Engineer: The target is a tail assembly chaperone, possibly just one domain of it: MANVNFDFNKVKRSFMTVTLKDNRRIVVKMPMKKTFEKLTALQEIDTESMTAEDAMDTMGGLCAEILSNNMTRERVTVQEITENYDIEEMEALIDAYMEFAGGVKNDPN

The starting design is a 94-residue minibinder: QEELFSFLDISDYENMSAEGFARNAAANLYELIAEGGNNGYFSEEDFEELEDEIRERFIEALREKYGDDLSDEELEALFELFKELALELIEAFQ

Folding the sequences together gives this model.
């Protein structure tokens, strides 16, 4: 009699490694559904209609969430992102993460 | 083997707490393994075979960077944190 066992704890994982400006190396995990939905929602937002502060807070919050989903129990706050990174840097991280996650890009198609 | 322990170069850990050191050492070891292509050499079994030397070097680095402010018990606890995180990364990568 054959028995098949599948163990979610033994699934091989893909990670994205991010080096922060303070030299911390963050080993970021794949997004779960909730984070993926926020990334997709961001692609639909007309950022030209937002204040610069609202855009910074929205982008910074998402970056902090991405970076806080990691393998080394690091916590990355919205404040440290918005204080040390500009919007171009935040966009670059989000774009790289969407590509890592398998095509979650800010693509108009 | 000396290149293996480059992840413990304390100059890479500026402005980090001792706990930050342990967390980032695990990430840096993982990255060294993932980039080095030394397959099988740094499996979970390889870590266990080298564990005594890894522990000794890890504790030496902590003493060098943070001085005598860390008790032997704190040093061991920090190594156990590092080991747990490193093994989780190694297992997940393979």
């Amino acid at each position: 009699m054959a028995n098949v066992n599948f163990d979610f704890n033994k699934v091989k994982r893909s990670f994205m490694t991010v080096t922060l400006k303070d030299n911390r190396r963050i080993v970021v995990k794949m997004p779960m559904k909730k984070t993926f939905e926020k990334l997709t929602a961001l692609q639909e937002i007309d950022t030209e209609s937002m204040t610069a502060e609202d855009a910074m807070d929205t982008m910074g919050g998402l970056c902090a969430e991405i970076l806080s989903n990691n393998m080394t129990r690091e916590r990355v706050t919205v404040q440290e992102i918005t204080e040390n990174y500009d919007i171009e840097e935040m966009e670059a991280l989000i774009d790289a993460y969407m590509e890592f996650a398998g095509g979650v890009k800010n693509d108009p198609n | 083997q000396e290149e293996l322990f480059s992840f413990l170069d304390i100059s890479d850990y500026e402005n980090m707490s001792a706990e930050g050191f342990a967390r980032n050492a695990a990430a840096n070891l993982y990255e060294l393994i993932a980039e080095g292509g030394n397959n099988g050499y740094f499996s979970e079994e390889d870590f266990e075979e080298l564990e005594d030397e890894i522990r000794e070097r890890f504790i030496e680095a902590l003493r060098e960077k943070y001085g005598d402010d860390l008790s032997d018990e704190e040093l061991e606890a920090l190594f156990e944190l590092f080991k747990e995180l490193a093994l989780e990364l190694i297992e997940a990568f393979q």

Where do they meet?

Analyst: Binder helices 2 and 4 and one loop face the target's strand residues T17, N23, R24, R25 and V27, and its loop residues K12, R13, F15, D22 and M71 through E74. All structures and binding effects here are computed, not measured, and may be mistaken.

Engineer: In binder helix 2, N24 touches target R24 and hydrogen-bonds to E74 and the R25 backbone. E31 hydrogen-bonds to target T17 and lies against R25. How would you classify N24H with E31K?

Analyst: Strongly detrimental to predicted affinity. No reliable pose emerges. Lysine may be repelled by target R25, or histidine may fit poorly; the pair leaves that open.

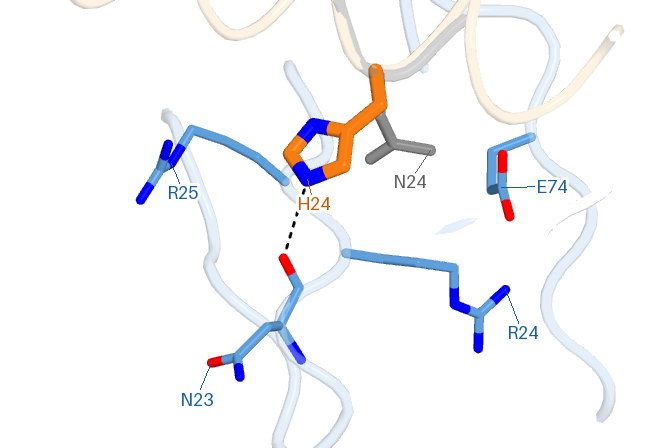
N24H near target N23, R24, R25 and E74, with the old side chain gray, the new orange and target residues blue. Each close-up shows one of several predicted models, with close polar atoms joined by dashes; a bond that most other predictions lack is treated as absent in the text.

Engineer: Binder R23, also in helix 2, rests on target T72 and R73, hydrogen-bonding to the T72 backbone. With R23W and E31L, would the binder hold more firmly?

Analyst: No, far less firmly, the prediction says. The placement is uncertain. Tryptophan may be too bulky there, but neither edit is isolated.

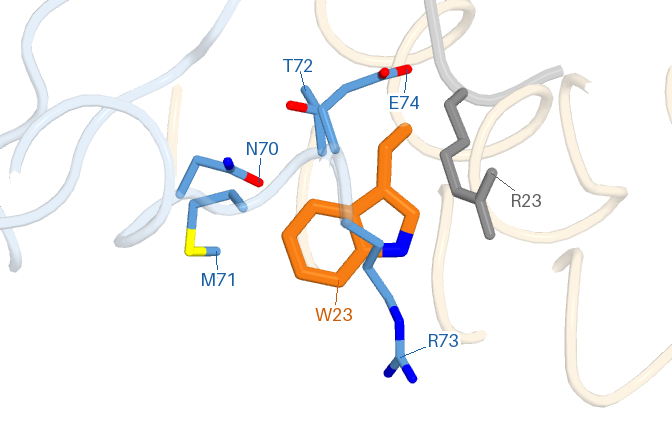
R23W beside target N70 through E74.

Engineer: E84 in binder helix 4 forms a salt bridge with target R73. What's E84P likely to do to binding?

Analyst: Likely diminish it. There is no dependable pose, but proline removes the charge and probably distorts the helix.

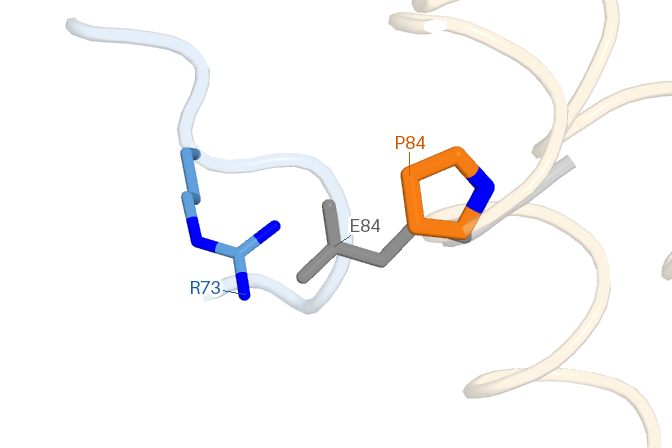
E84P beside target R73.

Engineer: Would R23D alone, replacing that arginine against target T72 and R73, outcompete the running best?

Analyst: No, it is predicted to lose badly, with no settled pose. Aspartate is probably too short to reach the loop's backbone, and target E74 may repel it.

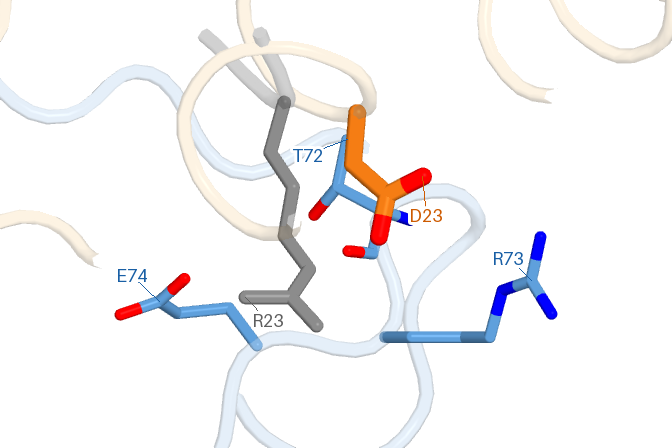
R23D near target T72, R73 and E74.

Engineer: Binder M16, in a loop, leans on target R24. Is M16N with E84W, which replaces a partner of target R73, enhancing, neutral or detrimental?

Analyst: Highly detrimental, as modelled. The docking is unclear. Losing methionine's packing, the salt bridge or both could account for it.

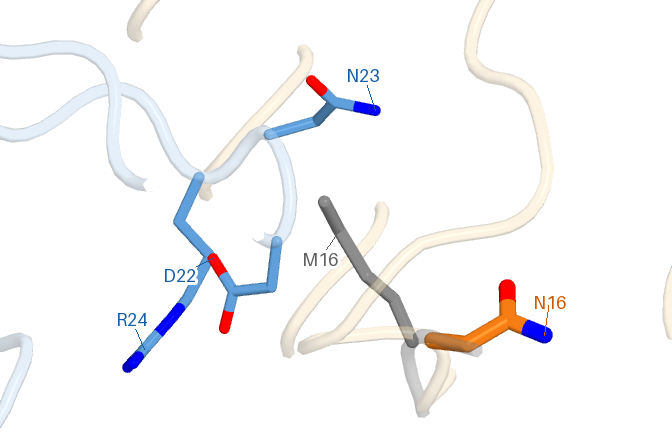
M16N, overlaid on the earlier design's pose, near target D22, N23 and R24.

Engineer: L81 in binder helix 4 only grazes target R73. Would L81D tighten the hold?

Analyst: No, the expected hold is weaker, and no clear pose appears. So faint a contact doesn't explain that; aspartate may destabilize the helix.

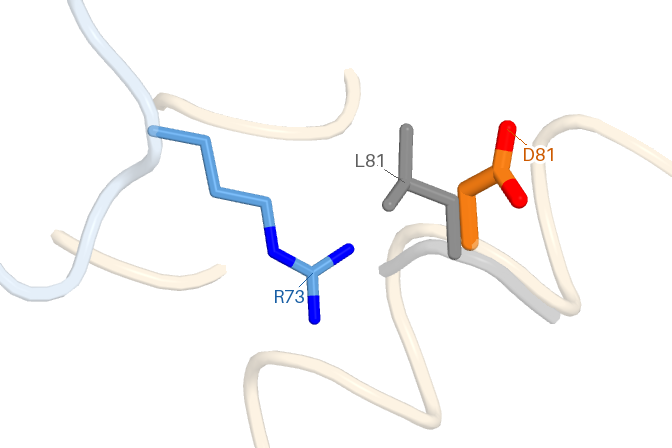
L81D beside target R73.

Engineer: Along that helix, L85 covers target T72 and R73, and E88 makes another salt bridge to R73. What are L85S and E88H likely to do?

Analyst: Likely diminish binding sharply. The geometry is unresolved. Hydrophobic cover and a negative charge disappear together, so either could matter.

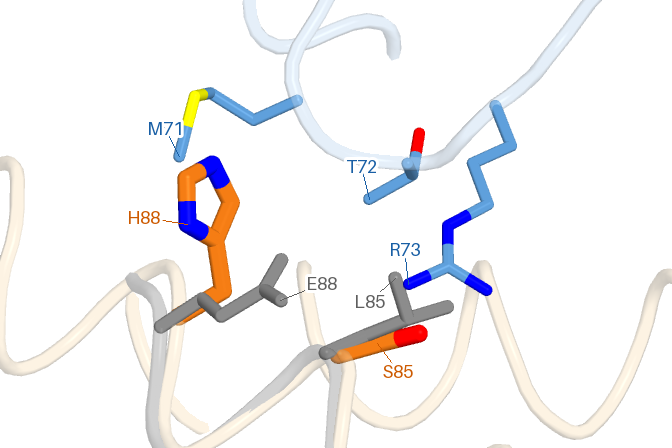
E88H and L85S, overlaid on the earlier design's pose, near target M71, T72 and R73.

Engineer: Binder A27 sits against target R25. A92, in helix 4, touches target R13 and F15 and shares a backbone hydrogen bond with R13. Would A27L with A92L beat the running best?

Analyst: No, it plausibly loses by a wide margin. No convincing pose forms, perhaps because one or both sites lack room for leucine.

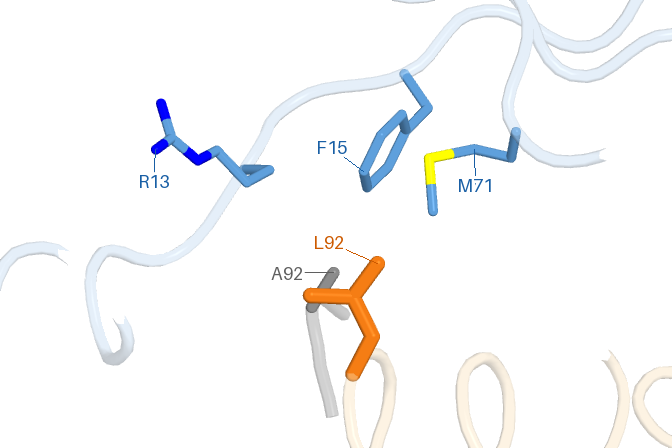
A92L near target R13, F15 and M71.

Engineer: N28 in binder helix 2 hydrogen-bonds to target R25. How do you classify N28S?

Analyst: Neutral in the prediction, so the starting design stays. Serine keeps the bond, suggesting either small polar residue serves. Binder E31 gains a salt bridge to R25, but loses its packing there and its hydrogen bond to target T17.

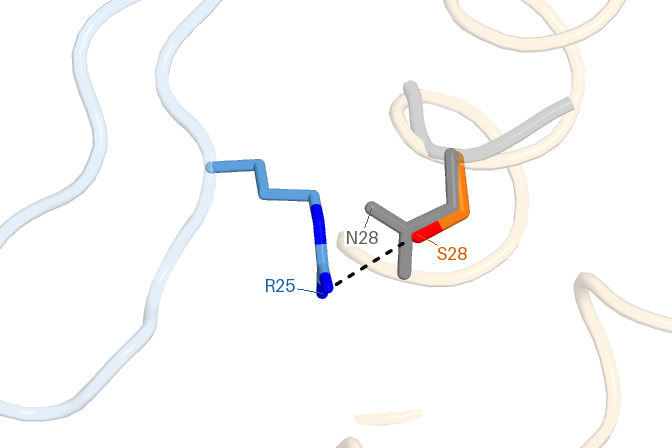
N28S beside target R25.

Engineer: L89 in binder helix 4 contacts target V27 and M71. Would L89I give a firmer grip?

Analyst: Yes, a firmer predicted grip, and it becomes the running best. Isoleucine contacts target F15 and M71, and binder F93 also reaches F15. Binder E31 gains a salt bridge to target R25, while N24 loses its bond to target E74. The branched shape probably suits this hydrophobic patch.

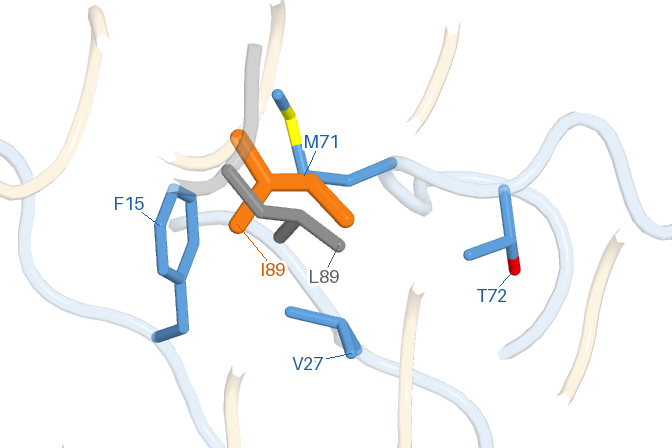
L89I among target F15, V27, M71 and T72.

Engineer: What about N28L with A92L, replacing the binder's hydrogen-bond partner for target R25 and its alanine against R13 and F15?

Analyst: They likely diminish binding greatly, leaving no trustworthy pose. Leucine can't make asparagine's bond. Both variants with A92L fare badly, which suggests crowding without isolating it.

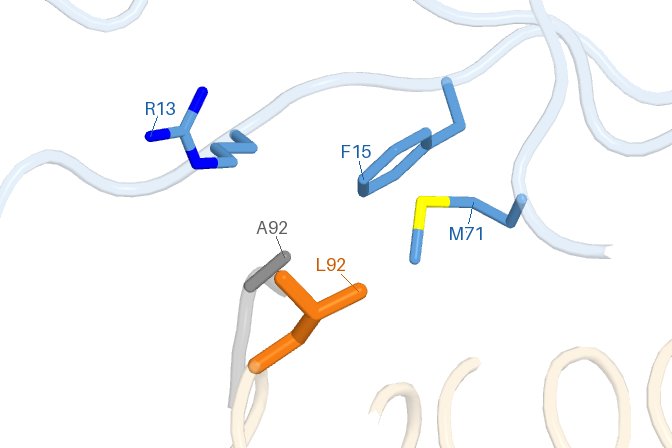
A92L against target R13, F15 and M71.

Engineer: Binder R23 now rests on target E74, while N24 touches target R24 and bonds to the R25 backbone. Would R23K with N24T outcompete the running best?

Analyst: Yes, plausibly, and both carry forward. K23 hydrogen-bonds to the target R73 backbone and lies along R73 and E74. T24 keeps the backbone bond and packs against target R25. Both may fit more snugly, though the credit can't be divided.

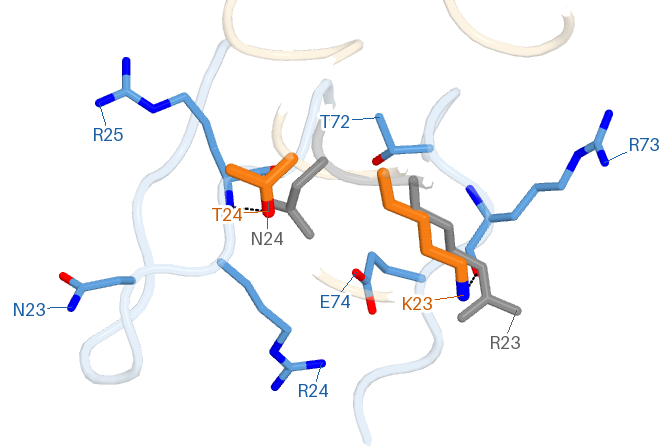
R23K and N24T near target N23, R24, R25, T72, R73 and E74.

Engineer: Back to binder L85, over target T72 and R73. Which class is L85I?

Analyst: Enhancing, by prediction, so it joins the running best. Isoleucine touches the same residues, and binder E14 gains a backbone hydrogen bond to target N23. A subtle change in fit may be responsible; the local contacts don't explain it.

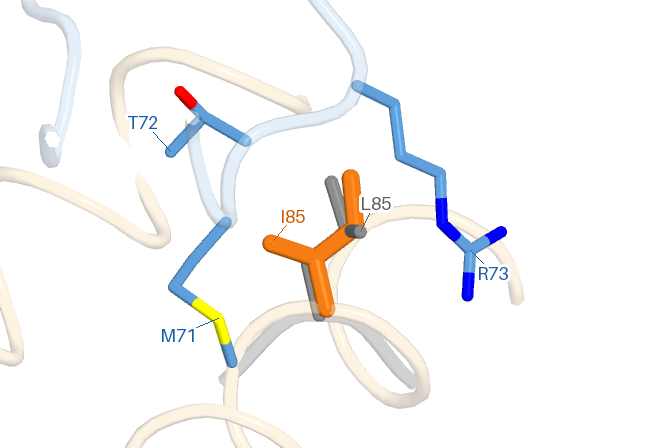
L85I near target M71, T72 and R73.

Engineer: Binder E31 has its salt bridge to target R25, and K65 in helix 3 has no lasting target contact. With E31L and K65V, is the hold firmer?

Analyst: Yes, firmer as computed, and both are kept. L31 packs against target T17 and R25, and binder Y30 reaches T17, though E14's bond goes. V65 makes no steady contact. Leucine probably suits threonine's methyl group and arginine's hydrocarbon stem, but K65V could contribute. The earlier loss with E31L may therefore reflect R23W, although the background differs.

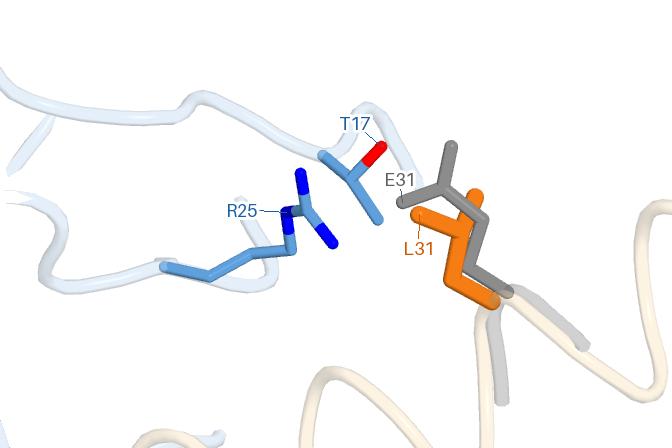
E31L beside target T17 and R25.

Engineer: Binder M16 now rests on target N23. What's M16R likely to do?

Analyst: Likely weaken binding greatly. Arginine keeps that contact and hydrogen-bonds to the N23 backbone, but binder T24 loses its hold on target R25, and K23 its packing on target E74. The new bond seems to come at the cost of helix 2's seating.

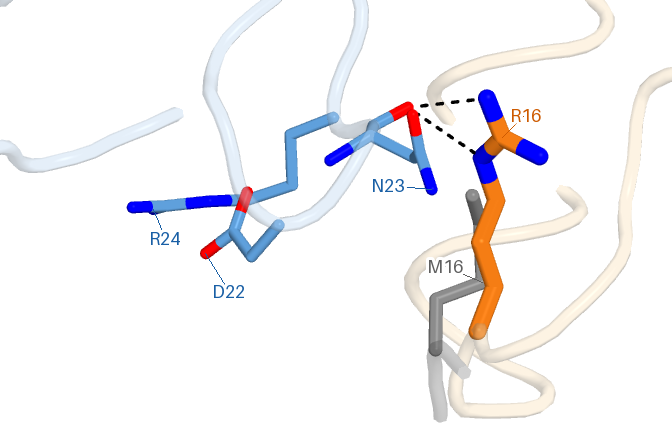
M16R near target D22, N23 and R24.

Engineer: Binder L31 lies on target T17 and R25, while A34 in the same helix has no consistent contact. Would L31D with A34E outcompete the running best?

Analyst: No, it is predicted to lose heavily. D31 touches and hydrogen-bonds to T17 and forms a salt bridge with R25; E34 finds no steady partner. Those bonds may not repay the lost hydrophobic cover and the cost of shedding water, or A34E may do harm.

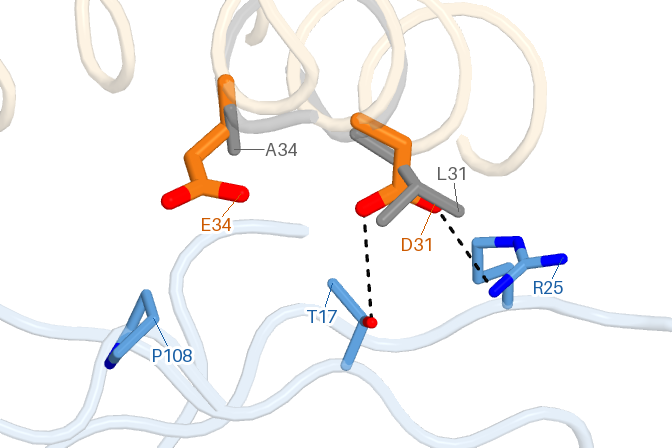
L31D and A34E with target T17, R25 and P108.

Engineer: Which design is best overall?

Analyst: The one with R23K, N24T, E31L, K65V, L85I and L89I: QEELFSFLDISDYENMSAEGFAKTAAANLYLLIAEGGNNGYFSEEDFEELEDEIRERFIEALREVYGDDLSDEELEALFELFKEIALEIIEAFQ

Its predicted binding is far better than the start's, and its modelled interface is confident.

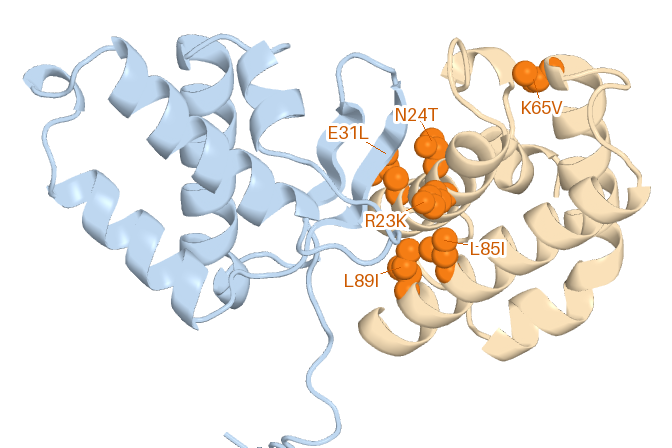
The final complex, target pale blue and binder pale orange, with side chains that differ from the start as orange spheres.

Engineer: So what does this target want?

Analyst: The predictions favor hydrophobic packing framed by specific polar contacts. In binder helix 2, Y30 and L31 cover target F15, T17, V27 and R25. T24, A27 and a small polar residue at 28 surround R25, while K23 reaches the target R73 backbone. In helix 4, I85 covers target T72 and R73, I89 finishes against V27 and M71, E84 and E88 pair with R73, and A92 sits close to R13 and F15. Methionine at binder 16 rests on target N23.

The predictions disfavor arginine at 16, aspartate at 23 or 81, and proline at 84. Enlarging the interface alanines or replacing L31 with an acid also looks risky, though that evidence comes from paired edits. An extra hydrogen bond or salt bridge alone doesn't ensure better predicted binding.